The target is diphosphoinositol-polyphosphate diphosphatase from the nematode Mesorhabditis. The site on it consists of an exposed beta strand, whose backbone is available for hydrogen bonding, and a largely hydrophobic surface formed by neighboring strands, a helix and a loop.

Target sequence: MDESLIASTSSLSSSSSSTISSTICGGKPLWKQSKHNGERLLDRDGYRQRAAALCLRRGQKSIEVLLINGGTEGEWVVPGGGVERAESPLDAAVRELEEEAGVRGDVLGTIGVFEEGHRKRRSSLVVLSPKEELKVWEEGALGRQRRWMSMDEAILLVKDSHKPILQAIPYN

The starting design is a minibinder of 71 residues: SDNKVTILFEVIKYDGKHVRFSLEGQVYEYDIATDTVTKLNPYTGEPLPATPEQEERAKRYAHFYLMLVTN

Nothing here is measured in a laboratory: the structures and all effects on binding are computed predictions.

The binder's first strand lies alongside the target strand, with Asp2, Lys4 and Thr6 making backbone hydrogen bonds to target Gly117, Glu115 and Val113. Its helix adds contacts through Tyr61, Phe64 and Leu68. Each trial applies several swaps to the baseline, meaning the best design so far. Swaps are always in the binder, and residues numbered above 71 always belong to the target.

The first trial changes Leu8 to Thr and Phe64 to Leu. Leu8 sits in a loop without a lasting target contact, while Phe64 rests on target Val127. Computed binding is essentially unchanged, so the starting design stays. Thr8 finds no partner, Leu64 touches target Leu108 as well as Val127, and binder Phe9 reaches Ile111. An aromatic ring appears dispensable at position 64.

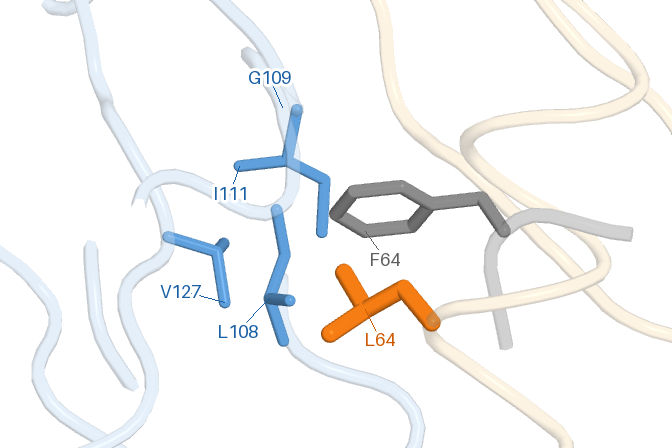
Phe64 to Leu, with the old side chain gray, the new one orange, and target Leu108, Gly109, Ile111 and Val127 blue. In every panel, a dashed line is a polar contact in that particular model; the text goes by what most predictions agree on, which may be fewer bonds.

Trial 2 pairs the same Phe64 to Leu swap with Val5 to Ile. In the first strand, Val5 lies against target Phe114, Pro164 and Ile165. Predicted affinity holds level, and neither swap is kept. Ile5 meets the same residues and Leu64 again adds Leu108, suggesting that isoleucine's extra carbon fits but finds nothing new to cover.

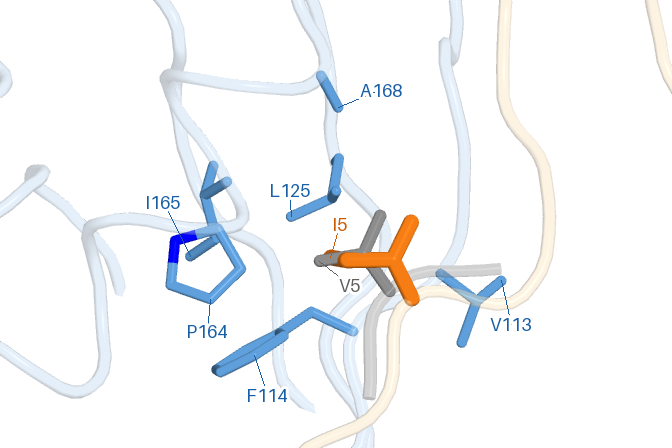
Val5 to Ile beside target Phe114, Pro164 and Ile165.

Trial 3 takes Lys4 to Pro and Val5 to Leu, altering both the residue hydrogen-bonded to target Glu115 and its hydrophobic neighbor. The modelled interface deteriorates, and the binder cannot be placed reliably. Proline is a plausible cause, since it lacks the amide hydrogen used in strand pairing, although the leucine may contribute.

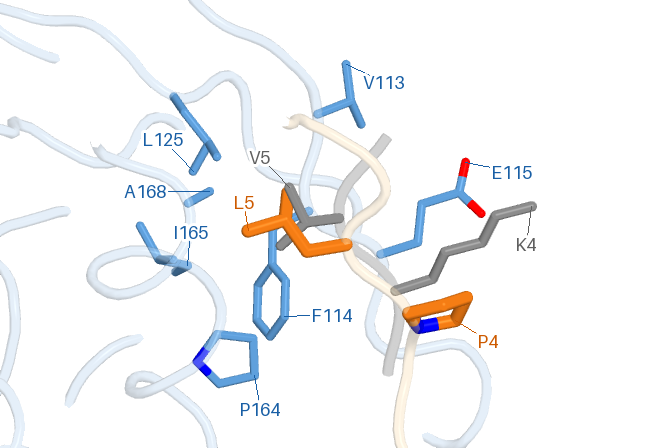
Lys4 to Pro and Val5 to Leu near target Phe114, Glu115 and Pro164.

Trial 4 combines Thr6 to Ile, Tyr65 to Phe, Met67 to Glu and Thr70 to Lys. Thr6 pairs with the backbone of target Val113, whereas the three helix residues have no consistent contact. Computed binding goes up, and all four swaps enter the baseline.

Ile6 keeps the hydrogen bond and lays its side chain on Val113. Binder Leu8 now bonds to the Ile111 backbone and touches Gly112, while Tyr61 gives up its bond to Ile111. Isoleucine shares threonine's strand-friendly beta branching but is nonpolar, which may explain the gain, though the helix swaps cannot be excluded.

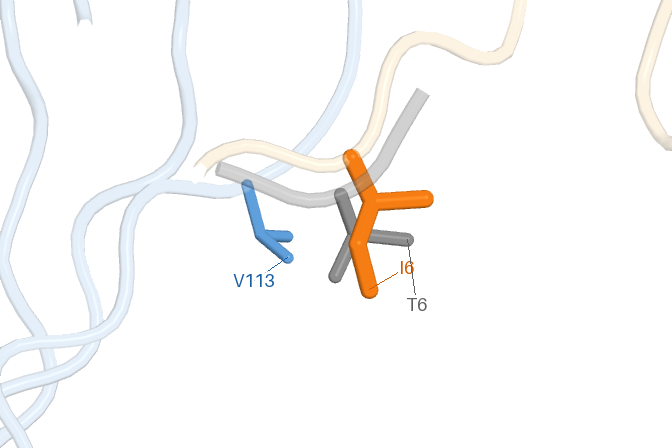
Thr6 to Ile opposite target Val113.

In trial 5, the swaps are Lys4 to Arg and Phe64 to Val. Lys4 lies against target Glu115, and in this baseline Phe64 covers Leu108, Gly109 and Val127. Predicted affinity rises sharply, and both are carried forward.

Arg4 adds a salt bridge to its backbone bond with Glu115. Val64 touches only Leu108, but binder Phe9 gains Ile111 and Pro170, and Tyr61 gains Gly109. Meanwhile, Ile6 stops packing against Val113 and Leu68 leaves Leu108. The charge pair may secure the strand, and the smaller valine may let the helix settle differently.

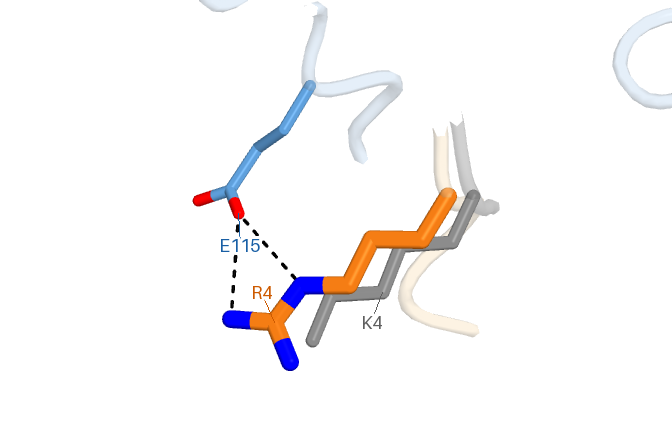
Lys4 to Arg next to target Glu115.

Trial 6 changes Ser1 to Pro and Leu68 to Ser. Ser1 is free of the target, while Leu68 now nestles against target Leu56 and Pro170. The pair is computed to be strongly unfavorable, and no dependable bound arrangement emerges. Putting a small hydroxyl-bearing side chain on this hydrophobic patch is the likelier problem.

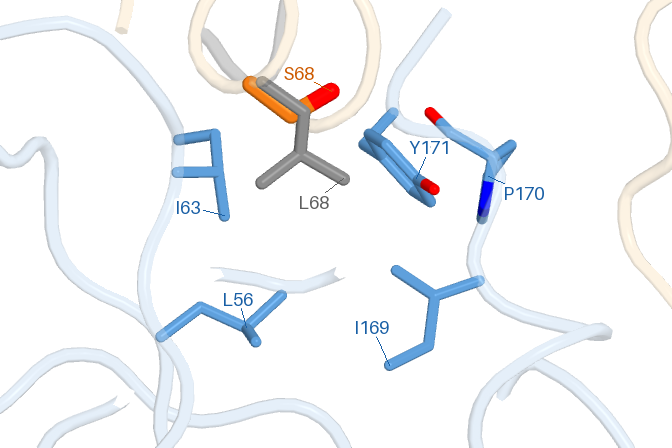
Leu68 to Ser, overlaid on the baseline pose, with target Leu56, Ile63, Pro170 and Tyr171.

Trial 7 tests Leu8 to Thr with Val64 to Leu. Leu8 bonds to the backbone of target Ile111 and touches both it and Gly112, and Val64 sits on Leu108. Computed binding goes down steeply. Thr8 only grazes Ile111, without the hydrogen bond, and Leu64 extends to Val127. Binder Val5 and Ile7 gain contacts, but Phe65 loses Pro170 and Val69 loses Asn172. Thr8 and Leu64 are harmless together in the first trial, so their cost seems to depend on how the surrounding interface is seated.

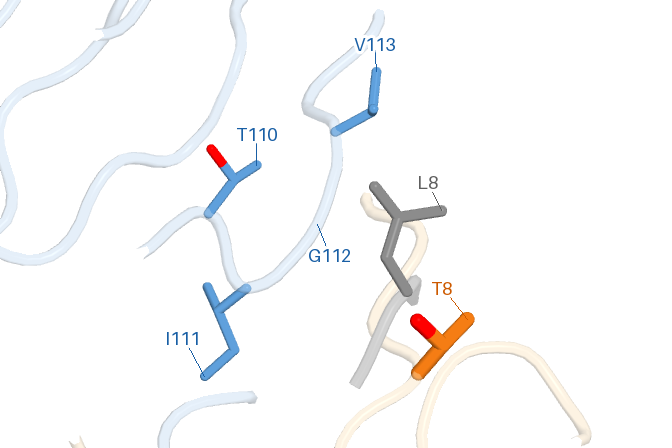
Leu8 to Thr along target Thr110, Ile111, Gly112 and Val113.

Trial 8 introduces Arg4 to Phe and Ile6 to Leu. Both old residues pair with the target strand, and both side chains meet Glu115. The variant is far inferior by the score, with an uncertain placement. Phenylalanine cannot form the salt bridge and leucine lacks beta branching, either of which could undermine the pairing.

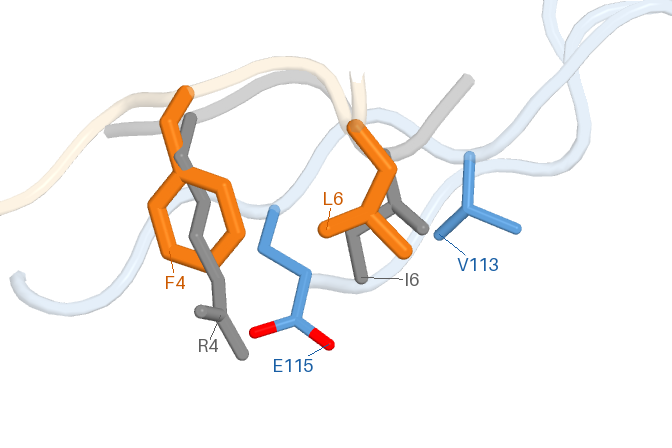
Arg4 to Phe and Ile6 to Leu across from target Val113 and Glu115.

Trial 9 takes Arg4 to Lys and Ile7 to Leu. Arg4 is the charge partner of target Glu115, and Ile7, further along the strand, touches Ala168. Predicted affinity barely moves, and the baseline stands. Lys4 retains both the backbone bond and the salt bridge here, and Leu7 still meets Ala168, so each seems to do its predecessor's job.

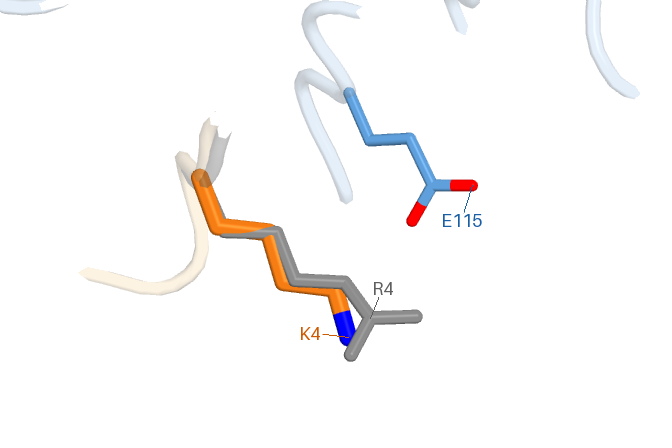
Arg4 to Lys beside target Glu115.

Asn3 to Ser and Tyr61 to Ser make up trial 10. Asn3 lies against target Phe114 and Glu116, while Tyr61 covers Gly109 and Thr110 and hydrogen-bonds to the latter's backbone. The modelled interface deteriorates badly, leaving no trustworthy contacts to inspect. Serine is probably too short to span one or both gaps.

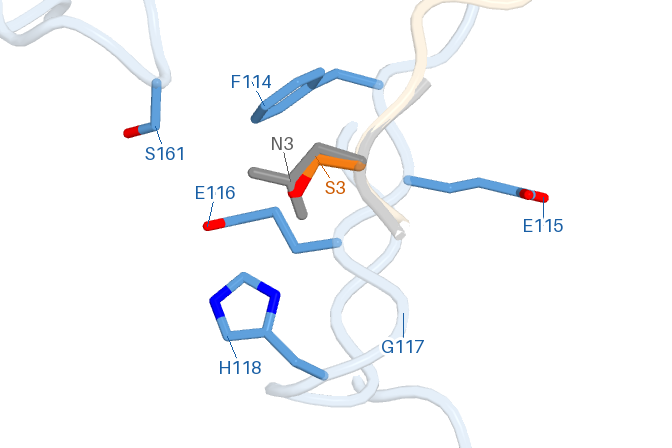
Asn3 to Ser near target Phe114, Glu116 and Gly117.

Trial 11 alters the helix with Phe65 to Gln and Leu68 to Ala. Both old side chains touch target Pro170, and Leu68 also reaches target Leu56. Predicted affinity falls a long way, and the binder has no well-defined position. One swap adds polarity and the other removes bulk, which presumably strips the helix of much of its hydrophobic contact surface.

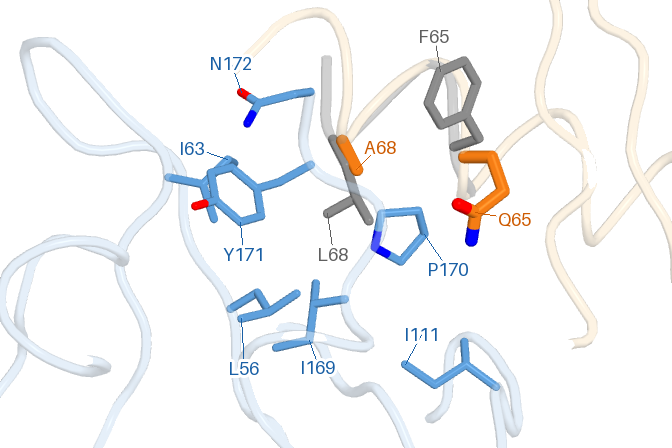
Phe65 to Gln and Leu68 to Ala, superimposed on the baseline pose, with target Leu56, Pro170 and Tyr171.

Trial 12 joins Val5 to Trp with Phe65 to Gln. The old residues rest on target Pro164 and Pro170, respectively. This combination is computed to be highly unfavorable, and its docking is unresolved. Tryptophan may be too large for the space beside the strand, but the glutamine, shared with the previous trial, could also account for the loss.

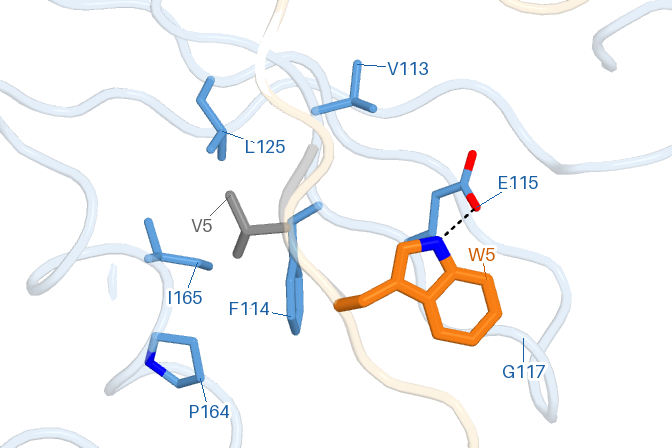
Val5 to Trp among target Phe114, Leu125, Pro164 and Ile165.

Trial 13 brings Ser1 to Leu, Arg4 to Lys, Phe9 to Tyr and Asn71 to Phe. Ser1 has no regular partner, Arg4 pairs with target Glu115, and Asn71 just brushes target Arg58. Phe9, in the second strand, bonds to the Ile111 backbone and lies against Ile111 and Pro170. Computed binding goes down markedly, without a credible complex. A new hydroxyl in Phe9's nonpolar surroundings could be costly, but four simultaneous swaps leave the cause open.

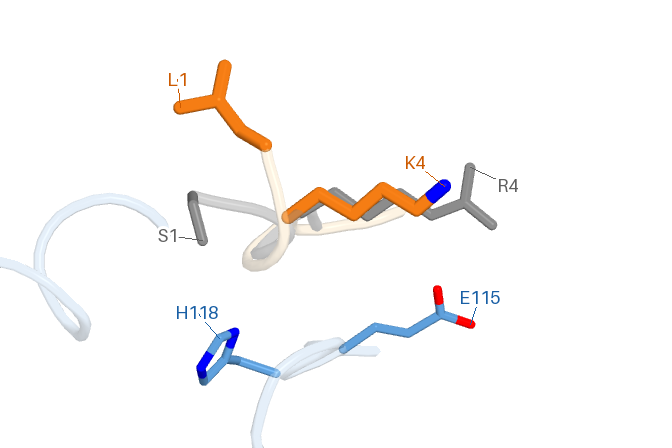
Ser1 to Leu and Arg4 to Lys with target Glu115 and His118.

In trial 14, Ser1 to Met and Arg4 to Lys accompany Leu8 to Thr and Tyr61 to Ile. Besides the free terminus and the Glu115 salt bridge, this involves the residues covering target Gly109 through Gly112. By the score the result is much inferior, and its geometry is unreliable. As in trial 10, Tyr61 is gone, which hints that its ring and hydrogen bond matter, though neither trial isolates it.

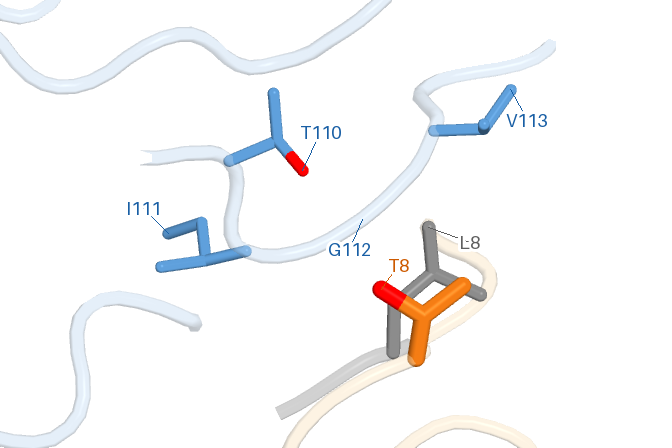
Leu8 to Thr beside the target strand from Thr110 to Val113.

Trial 15 changes Ile6 to Leu and Leu68 to Val. Ile6 bonds to target Val113 and touches Glu115, while Leu68 contacts target Leu56 and Pro170. Predicted affinity falls heavily, and the binding mode is left in doubt. Both swaps preserve hydrophobicity, so shape is the probable issue: the strand loses a beta-branched residue, and the helix gains one that is shorter and less suited to helices.

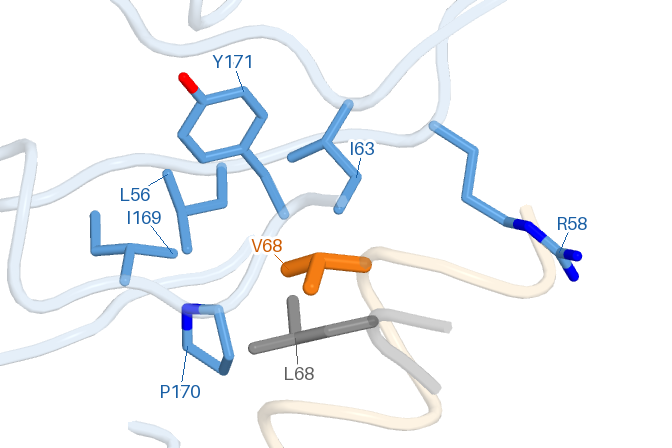
Leu68 to Val facing target Leu56, Ile63 and Pro170.

Trial 16 combines Ile7 to Leu with Leu8 to Thr. Ile7 touches target Ala168, and Leu8 lies along Ile111 and Gly112. The modelled interface improves, making this the new baseline.

Thr8 keeps the backbone pairing with Ile111 and adds hydrogen bonds to the backbone of Ile111 and Gly112. Leu7 only skims those residues and Ala168. Binder Ile6 regains its packing on Val113, while Tyr61 loses its packing on Thr110. Threonine's hydroxyl plausibly suits this exposed backbone, but it makes no such bonds in trials 1 and 7. It may need Leu7, Val64 or both to position it.

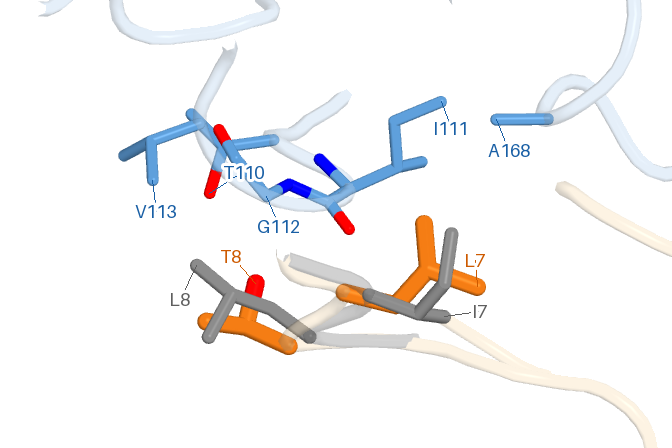
Ile7 to Leu and Leu8 to Thr with target Ile111, Gly112 and Ala168.

Trial 17 exchanges basic residues, Arg4 to Lys and Lys70 to Arg. Arg4 bridges to target Glu115, and Lys70 now touches target Arg58 and hydrogen-bonds to it through its own backbone, despite their like charges. Computed binding goes down, so both swaps are dropped. Lys4 keeps its backbone bond but not the salt bridge, and Arg70 scarcely reaches Arg58, although Leu68 gains target Ile63. Set beside trial 9, this suggests that lysine forms the bridge less dependably than arginine, but the loss at position 70 may count too.

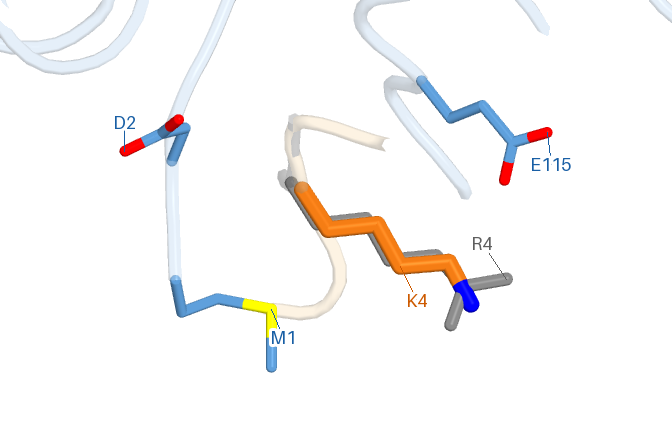
Arg4 to Lys with target Met1, Asp2 and Glu115.

Trial 18 takes Asp2 to Glu and Leu68 to Phe. Asp2, in the opening loop, touches target Gly117 and bonds to its backbone, and Leu68 now contacts only target Leu56. Predicted affinity rises, and both swaps are kept.

Glu2 preserves the backbone bond, while Phe68 spreads across target Leu56, Arg57, Ile63, Leu108 and Tyr171. Binder Val64 and Phe65 also gain Tyr171, as Phe65 leaves Pro170 and Val69 leaves Asn172. The ring probably fills this patch more fully than leucine does, though a contribution from Glu2 remains possible.

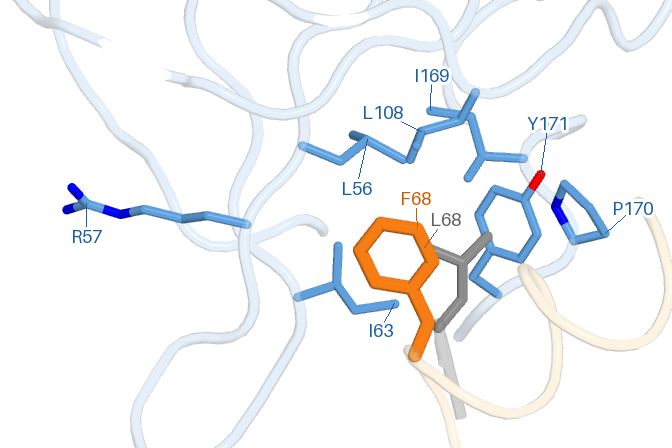
Leu68 to Phe amid target Leu56, Arg57, Ile63, Leu108 and Tyr171.

This is the best design overall, far superior to the start by the score and with a confidently predicted interface: SENRVILTFEVIKYDGKHVRFSLEGQVYEYDIATDTVTKLNPYTGEPLPATPEQEERAKRYAHVFLEFVKN

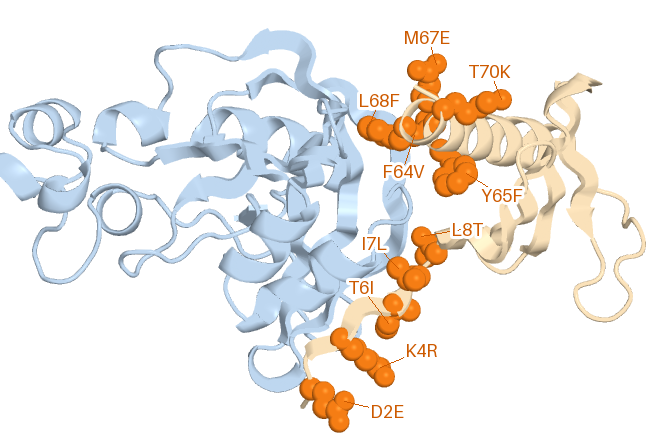
The whole final complex, with the target pale blue, the binder pale orange, and side chains that differ from the start as orange spheres.

The predictions favor a binder that pairs with the target backbone from Ile111 to Gly117, using positions 2, 4, 6, 8 and 9. Along that stretch they prefer arginine at 4 for the salt bridge to Glu115, a compact hydrophobic residue at 5 against Pro164, and isoleucine at 6 over Val113. Threonine at 8 adds hydrogen bonds in the company of Leu7 and Val64. Asn3 and Phe9 are best retained, although each is changed only alongside other residues.

On the helix, the predictions favor Tyr61 against target Gly109 and Thr110, a small hydrophobic side chain at 64, and phenylalanines at 65 and 68. The latter three positions join Val69 around target Tyr171, with Phe68 also reaching target Leu56 and Ile63. Judging from swaps made in combination, the things to avoid are proline or bulky aromatics at 4 and 5, leucine at 6, removal of the tyrosine at 61, and smaller or polar side chains at 65 and 68.